Nanobody substitutions against a Clostridiales SIS domain protein

The target is an SIS domain-containing protein from a Clostridiales bacterium, and the sequence used may be a single domain of it.

Target sequence: MINFTKRRKEMLADIEEQYLGIEQAQLDALVDAILEAPRVFTAGWGRAGNIVRILGMNLVHLGKTVFCVGDNSTPAIEKGDLLIIFSASGNTKTITVLCEQAKHFGAKVALISRGGTASAMGQLADLNVVIPPLSHCGRKAGCEPTECYGLTTYQTAFIVSDLVEEMIMDRTGQTLDDIWRHHNNLE

The binder is a 123-residue nanobody (VHH), numbered sequentially along its chain rather than by an antibody scheme.

Starting design: QVQLQESGGGLVQPGGSLRLSCAASGDFASIDMIGWYRQAPGHQRELVAVKIMRNFISYTESVKGRFTISRDNARKMVYLQMNSLKPEDTAVYYCNAVRVNIGYDDNTEDDYWGQGTQVTVSS

Predicted complex (target, then binder):
């Protein structure tokens, strides 16, 4: 029988390793880009897409104008806008094309990824937040490095979305009362 | 699986028009990106036009305003309308389709290509 108390401890240790391994300068650059941009667009597939939408919601609470790529209400991206992408590999062709288009229109691209600057999107992005590999293979012995941090990569990115909100609040002096002013009131 | 077959290429004079067609077989409804690429002799294959999701279309700068990509799901067709053709547009044109596979640990993509159709714009 699996000891799930032990499993919870192991999962937290893996997340801690990845999370603390993210370079602070990369997080600072992402916050700078968010604060500079008049509008933010988010993109990603599946779980990566869901997590970057959570980041987008946090930014709405902070007073940013945010659009999700793929929604019918999403306007054309323009010069000065910021496209934030979460892609675990950084190599999905469909999202790489979005990066190319955003840059063509003079927008900046920020990539949150495991694949980092070596990936197709990482080469195109104006800034990268790289979630580093674990020092071990995570859940299975003998797995490929890209497989080793699939689950913890998403968990780490989710925590980063909350950290970015906190970093912005620290920079701007925004409070919980300011956040409540922008909170969804159609519940 | 998806198989793609292009048609509609040919010889045309400068300023003329062609419409390329790409017939898809198999599970076309699952395709997340459609595109057209071209390759001139001695050059790498280059992107011409893509349509991703519902509302994102991109063209390479040299064809913007002259070419239009479209998709007909009912007929399982991808089209490239090419107007105001120039000798520089001479190439083999390839239809491309990409399916995104949402995975538990990571996303993957299936990348499908046709065999190509020749477009020649004479001087």
């Amino acid at each position: 029988m699996i000891n799930f108390t032990k499993r919870r401890k192991e999962m937290l240790a893996d997340i801690e390793e990845q999370y603390l391994g993210i370079e602070q300068a990369q997080l600072d650059a992402l916050v700078d880009a968010i604060l500079e941009a008049p509008r933010v667009f988010t993109a990603g597939w599946g779980r990566a897409g869901n997590i970057v939408r959570i980041l987008g919601m946090n930014l709405v609470h902070l007073g940013k104008t945010v659009f999700c790529v793929g929604d019918n209400s999403t306007p054309a991206i323009e010069k000065g806008d910021l496209l934030i992408i979460f892609s675990a590999s950084g190599n999905t062709k469909t999202i790489t094309v979005l990066c190319e288009q955003a840059k063509h229109f003079g927008a900046k691209v920020a990539l949150i990824s495991r694949g980092g600057t070596a990936s197709a999107m990482g080469q195109l992005a104006d800034l990268n937040v790289v979630i580093p590999p674990l020092s071990h293979c995570g859940r299975k012995a003998g797995c490929e490095p890209t497989e080793c941090y699939g689950l913890t990569t998403y968990q780490t990115a989710f925590i980063v979305s909350d950290l970015v909100e906190e970093m912005i609040m620290d920079r701007t002096g925004q409070t919980l009362d300011d956040i409540w002013r922008h909170h969804n009131n159609l519940e | 699986q998806v198989q793609l077959q292009e048609s509609g290429g040919g010889l045309v004079q400068p300023g003329g028009s062609l419409r390329l067609s790409c017939a898809a077989s198999g599970d076309f409804a699952s395709i997340d990106m459609i595109g057209w690429y071209r390759q001139a002799p001695g050059h790498q294959r280059e992107l011409v036009a893509v349509k991703i999701m519902r509302n994102f279309i991109s063209y390479t700068e040299s064809v913007k305003g002259r070419f239009t990509i479209s998709r007909d799901n009912a007929r399982k067709m991808v089209y490239l309308q090419m107007n105001s053709l120039k000798p520089e547009d001479t190439a083999v044109y390839y239809c491309n389709a990409v399916r995104v596979n949402i995975g538990y640990d990571d996303n993957t993509e299936d990348d499908y290509w046709g065999q190509g159709t020749q477009v020649t714009v004479s001087s």

The site on the target includes a helix carrying K93, T94, V97, L98, Q101 and H104, loops around W45, V69 and R114, and a helical patch at G150, L151 and Y154. All structures and outcomes here are computed, and none has been checked by experiment.

Trial 1 is D105->Y in CDR3, where the aspartate hydrogen bonds through its backbone to target Y154. Against the starting design, it likely ties on binding. The tyrosine keeps that bond and lies against target T146, E147, G150 and L151, but the extra contact seems to add little. The starting design stays.

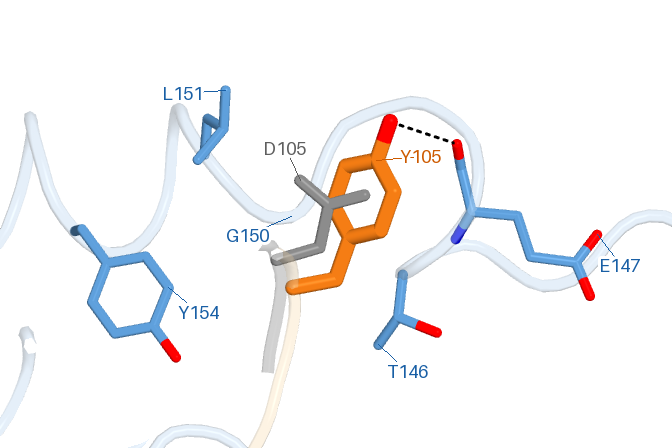
D105->Y beside target T146, E147, G150, L151 and Y154, with the old side chain gray, the new one orange and target residues blue. Each close-up shows one of several predicted models, with close polar atoms joined by dashes; some don't hold up in repeat predictions, and the text doesn't count them.

Trial 2 is S58->P in CDR2. The serine touches target Q101 and hydrogen bonds to it. With this substitution, the binder is predicted to bind more tightly. Proline gives up the hydrogen bond but rests on both V97 and Q101 of the target, while binder L47 takes over from I52 in touching V97. Nonpolar contact with this helix is probably worth more than the serine's bond. P58 is carried forward.

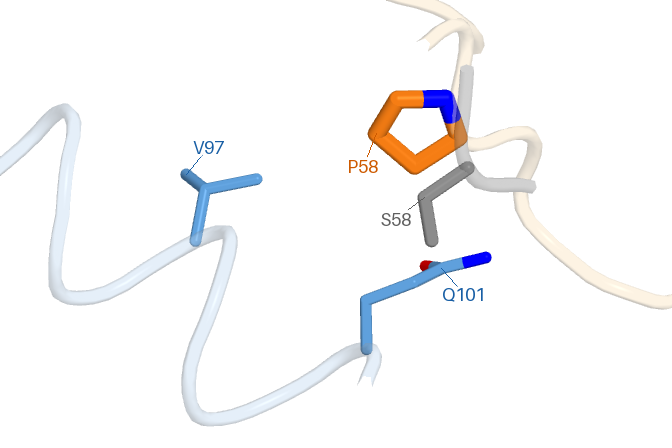
S58->P with target V97 and Q101.

Trial 3 is V50->I in CDR2, where the valine only grazes target V97. Our model suggests that this greatly hinders recognition of the target. Isoleucine does reach V97, but binder M33 and L47 lose it, and binder I52 loses target T94. The extra methyl group may crowd out its neighbors, and V50 stays.

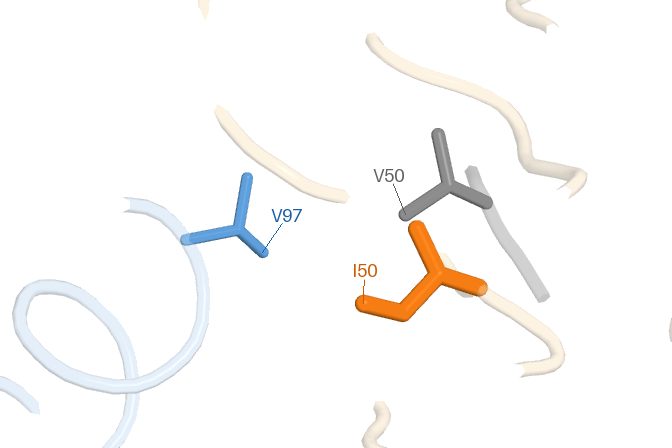
V50->I with target V97.

Trial 4 is M33->H in CDR1. The methionine lies against target T94 and V97. The predicted outcome, compared with the best design so far, is a large loss. The variant has no reliable modelled pose, so its contacts cannot be read. A rigid, polar ring may be a poor replacement for a flexible, nonpolar chain here. M33 is kept.

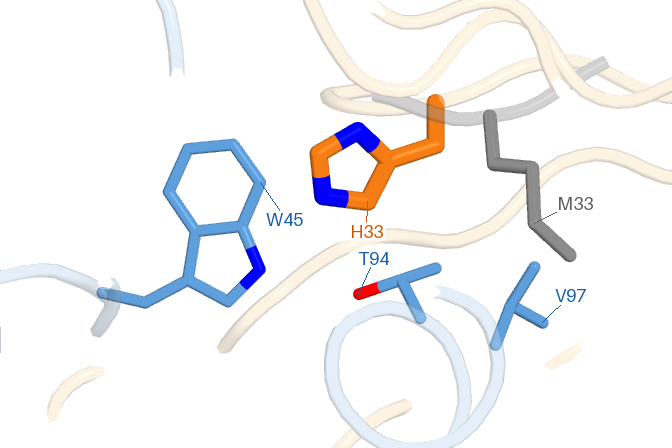
M33->H with target W45, T94 and V97.

Trial 5 is F56->V in CDR2, where the phenylalanine rests on target L98. Against the best design so far, it likely wins on binding. Valine makes only glancing contact with target V69, G70 and L98, so the contacts do not explain the gain. A compact nonpolar residue may simply sit more easily in the loop. V56 joins P58.

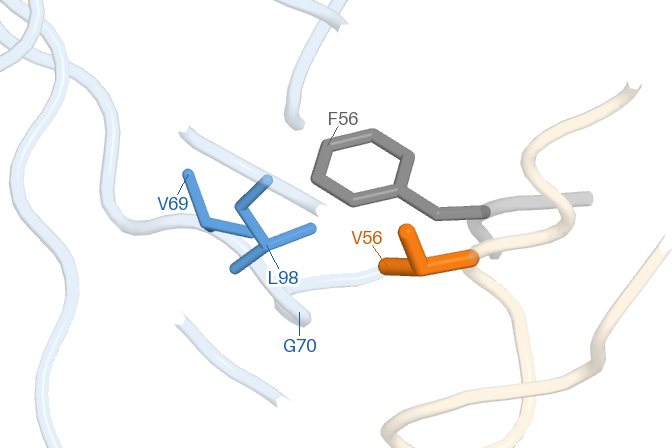
F56->V with target V69, G70 and L98.

Trial 6 is V100->Y in CDR3. The valine sits against target W45. With tyrosine there, the binder is expected to bind far more loosely. The ring touches target W45 and T92, and bonds to target Q101 and R114 appear elsewhere, but binder D32 loses W45 and binder M53 loses target V69 and G70. The bulk probably shifts CDR1 and CDR2 out of place, and V100 stays.

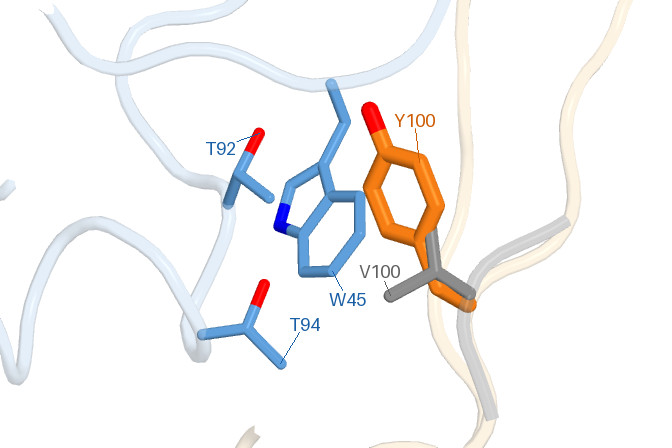
V100->Y with target W45, T92 and T94.

Trial 7 is V98->Y in CDR3, at a valine that contacts target K93 and T94. Our model suggests that this strongly impairs recognition. Tyrosine touches only the lysine, and binder M33, Y37 and N96 all lose their contacts with it, including the N96 hydrogen bond. The ring appears too large for the cluster around target K93. V98 is kept.

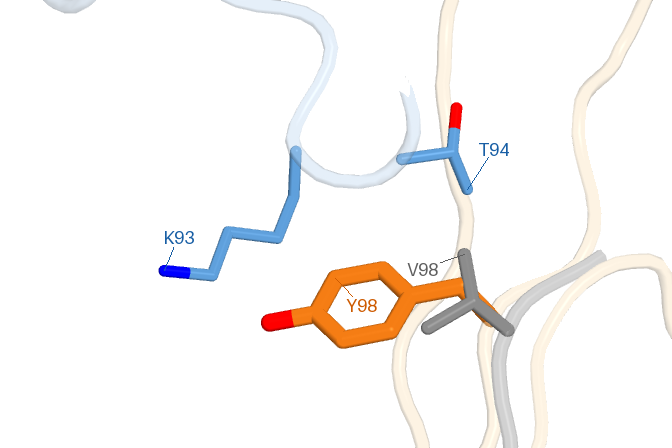
V98->Y with target K93 and T94.

Trial 8 is E109->D in CDR3. The glutamate lies along target T92 and K93, hydrogen bonding to the backbone of K93 and T94 and to the T94 side chain. The computed outcome is a large loss. Aspartate keeps the packing and the K93 bond but no longer bonds to T94, and binder Y37, L47 and M53 also lose contacts. With the charge unchanged, the shorter reach is the likely cause. E109 stays.

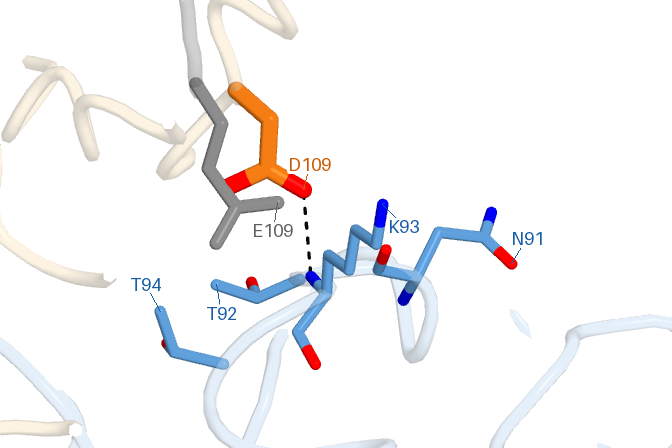
E109->D with target N91, T92, K93 and T94.

Trial 9 is P58->L, replacing the proline that rests on target V97 and Q101. Against the best design so far, it likely ties. Leucine covers the same residues, while binder V100 gains target T94 and binder M33 loses V97. This suggests that nonpolar contact matters more here than proline's rigid backbone. P58 remains.

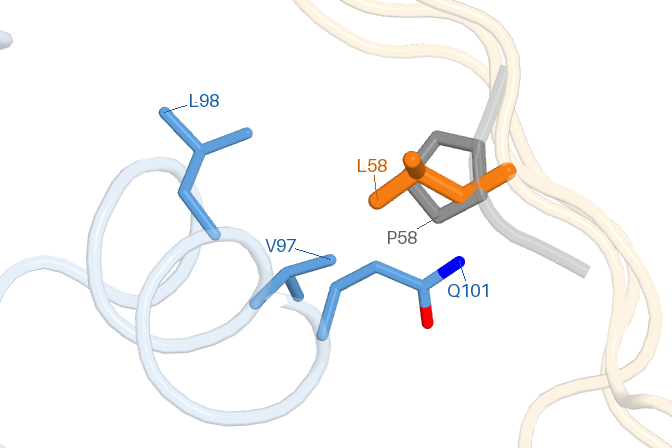
P58->L with target V97, L98 and Q101.

Trial 10 is N55->W/Y104->W. In CDR2, N55 hydrogen bonds to target N72 and the backbone of target G70, and in CDR3, Y104 just brushes target R47, L151 and Y154. The double variant is predicted to bind far more loosely. W55 spreads over target W45, V69, G70, I95 and L98, and W104 touches target L151. The asparagine's bonds are gone, however, and binder M53 loses V69 and G70. W55 may be displacing M53, though the two substitutions cannot be judged separately. Neither is kept.

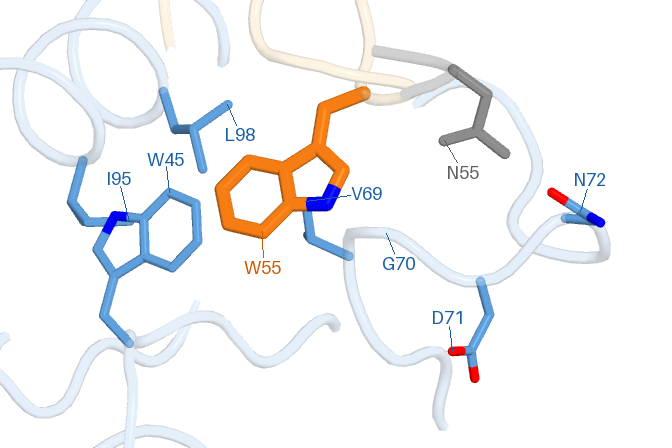
N55->W with target W45, V69, G70, N72, I95 and L98.

Trial 11 is Y104->E/D105->G in CDR3. Y104 has only its light contacts with target R47, L151 and Y154, and D105 now lies against target G150. Our model suggests that the pair enhances recognition. E104 touches the target only lightly, and the G105 backbone hydrogen bonds to target Y154. Binder D106 gains a salt bridge with target R114, and binder M53 reaches target L98. Glycine's flexibility may let the loop settle, and glutamate may suit the nearby positive charge of R47, but neither can be credited alone. Both are carried forward.

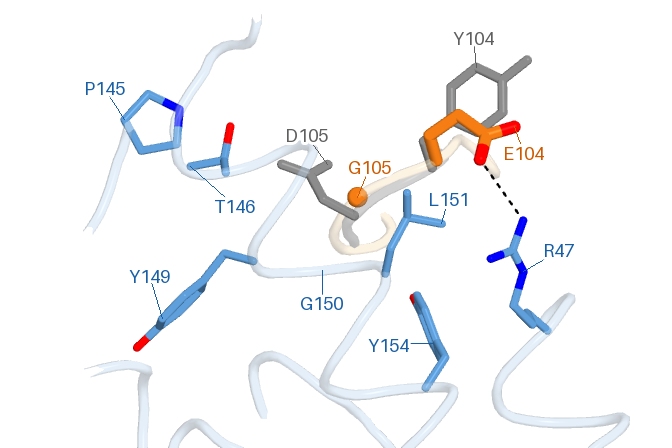
Y104->E/D105->G with target R47, G150, L151 and Y154.

Trial 12 applies V50->I to this updated design, in which the valine still only grazes target V97. The predicted outcome is a large loss. Isoleucine again reaches V97 while binder M33 loses it, and binder I52 and M53 lose target W45 and V69, respectively. The same result in two backgrounds supports the idea that there is little spare room. V50 stays.

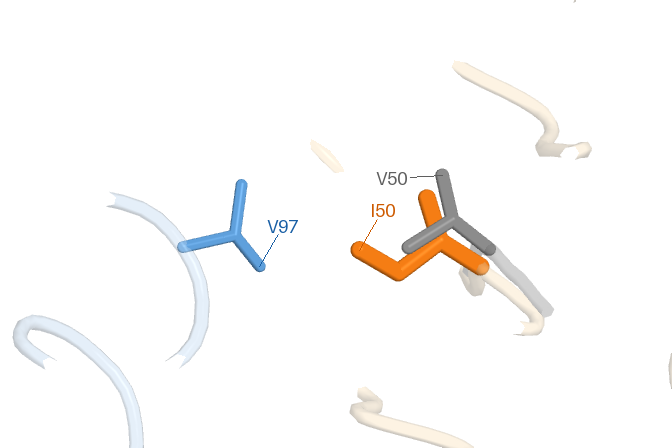
V50->I with target V97.

Trial 13 is M53->L in CDR2. The methionine spans target W45, V69, G70 and L98. Against the best design so far, leucine likely loses on binding. It keeps the other contacts but misses L98, which suggests that this patch suits a longer, unbranched chain. M53 is kept.

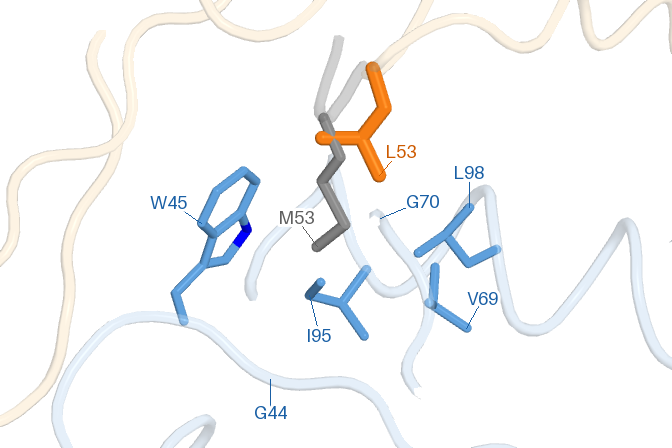
M53->L with target W45, V69, G70 and L98.

Trial 14 is V100->N, where the valine now touches both W45 and T94 of the target. With asparagine, the binder is expected to bind much more loosely. The new residue touches W45 and hydrogen bonds to T94, but binder I52 slips from both toward target V97, and binder M53 loses target L98. Taken with the tyrosine result, this suggests that the position needs to be both small and nonpolar. V100 stays.

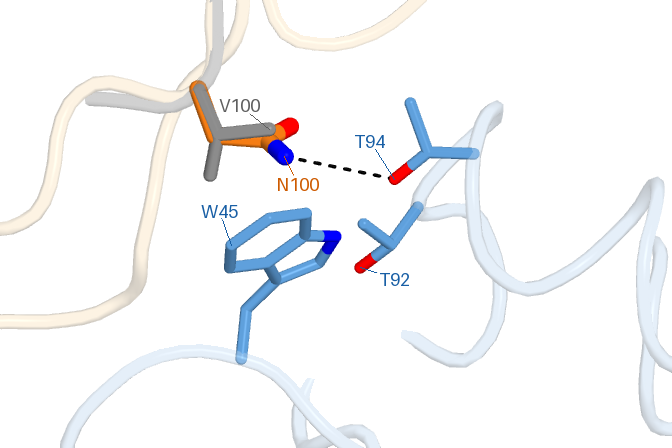
V100->N with target W45, T92 and T94.

Trial 15 is P58->S, putting the original serine in place of the proline on target V97 and Q101. Our model suggests that this hinders recognition. Serine regains its hydrogen bond to Q101 but misses V97, and binder Y37 and M53 lose target K93 and L98, respectively. Proline and leucine both reach V97, which is probably what sets them apart from serine. P58 is kept.

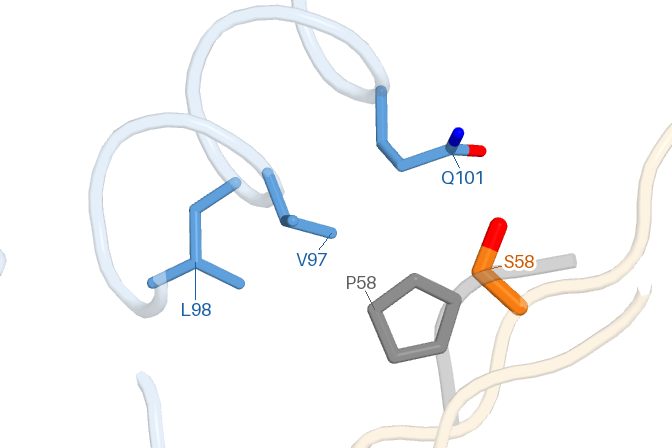
P58->S with target V97, L98 and Q101.

Trial 16 is D106->G in CDR3, where the aspartate forms a salt bridge with target R114. The computed outcome, relative to the best design so far, is a loss. Glycine only skims target A88 and Y154. The bond from binder G105 to Y154 disappears, as does the contact of binder M53 with target L98. The salt bridge probably helps hold this part of the loop in place. D106 stays.

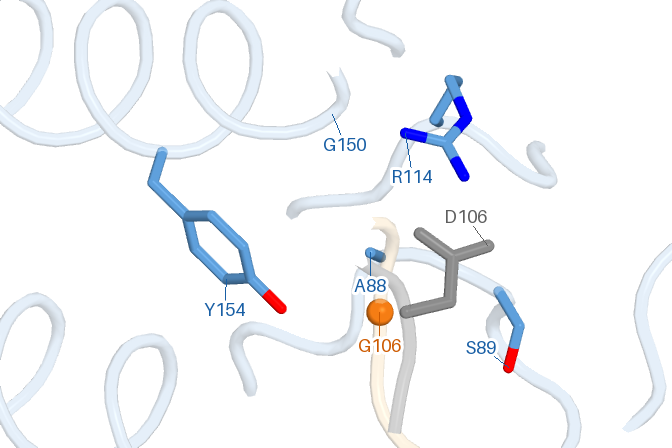
D106->G with target A88, R114 and Y154.

Trial 17 is V56->S, at the valine that lightly touches target V69, G70 and L98. Against the best design so far, it likely loses by a wide margin. Serine makes no lasting contact with the target, binder M53 loses L98, and binder P58 loses target V97 and Q101. Valine outperforms both phenylalanine and serine in the predictions, perhaps because its compact, branched shape supports CDR2. V56 is kept.

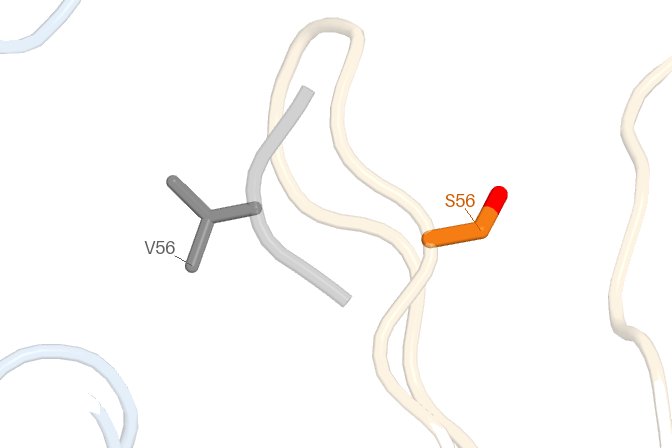
V56->S, with the old binder laid onto the new pose and no target residue close enough to draw.

The best design overall comes from trial 11 and carries F56->V/S58->P/Y104->E/D105->G. It is predicted to bind far better than the starting design, and its interface is modelled with confidence.

Final design: QVQLQESGGGLVQPGGSLRLSCAASGDFASIDMIGWYRQAPGHQRELVAVKIMRNVIPYTESVKGRFTISRDNARKMVYLQMNSLKPEDTAVYYCNAVRVNIGEGDNTEDDYWGQGTQVTVSS

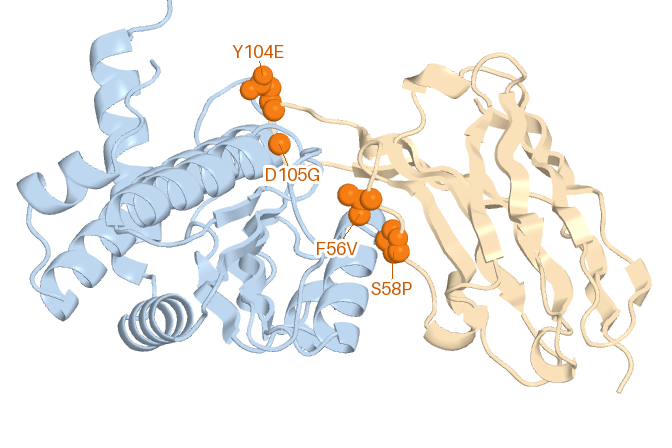
The final complex, with the target pale blue, the binder pale orange and the side chains that differ from the start as orange spheres.

Against this target, the predictions favor closely fitted nonpolar side chains over W45 and the helix from K93 to L98. On the binder, that means methionine at 33 and 53, valine at 50, 56, 98 and 100, and proline or leucine at 58 to reach target V97.

They also favor keeping the polar anchors. Binder E109 needs its full length to bond to target T94, and binder D106 supplies the negative charge for target R114. Binder N96 and D111 engage target K93, although neither is varied here. E104 and G105 are supported only as a pair.

The substitutions to avoid, on these predictions, are larger residues at binder positions 50, 98 and 100, polar ones at 33, 56, 58 and 100, and shorter ones at 53, 106 and 109. A side chain that touches more of the target often does so at its neighbors' expense, so each is best judged by its effect on the whole interface.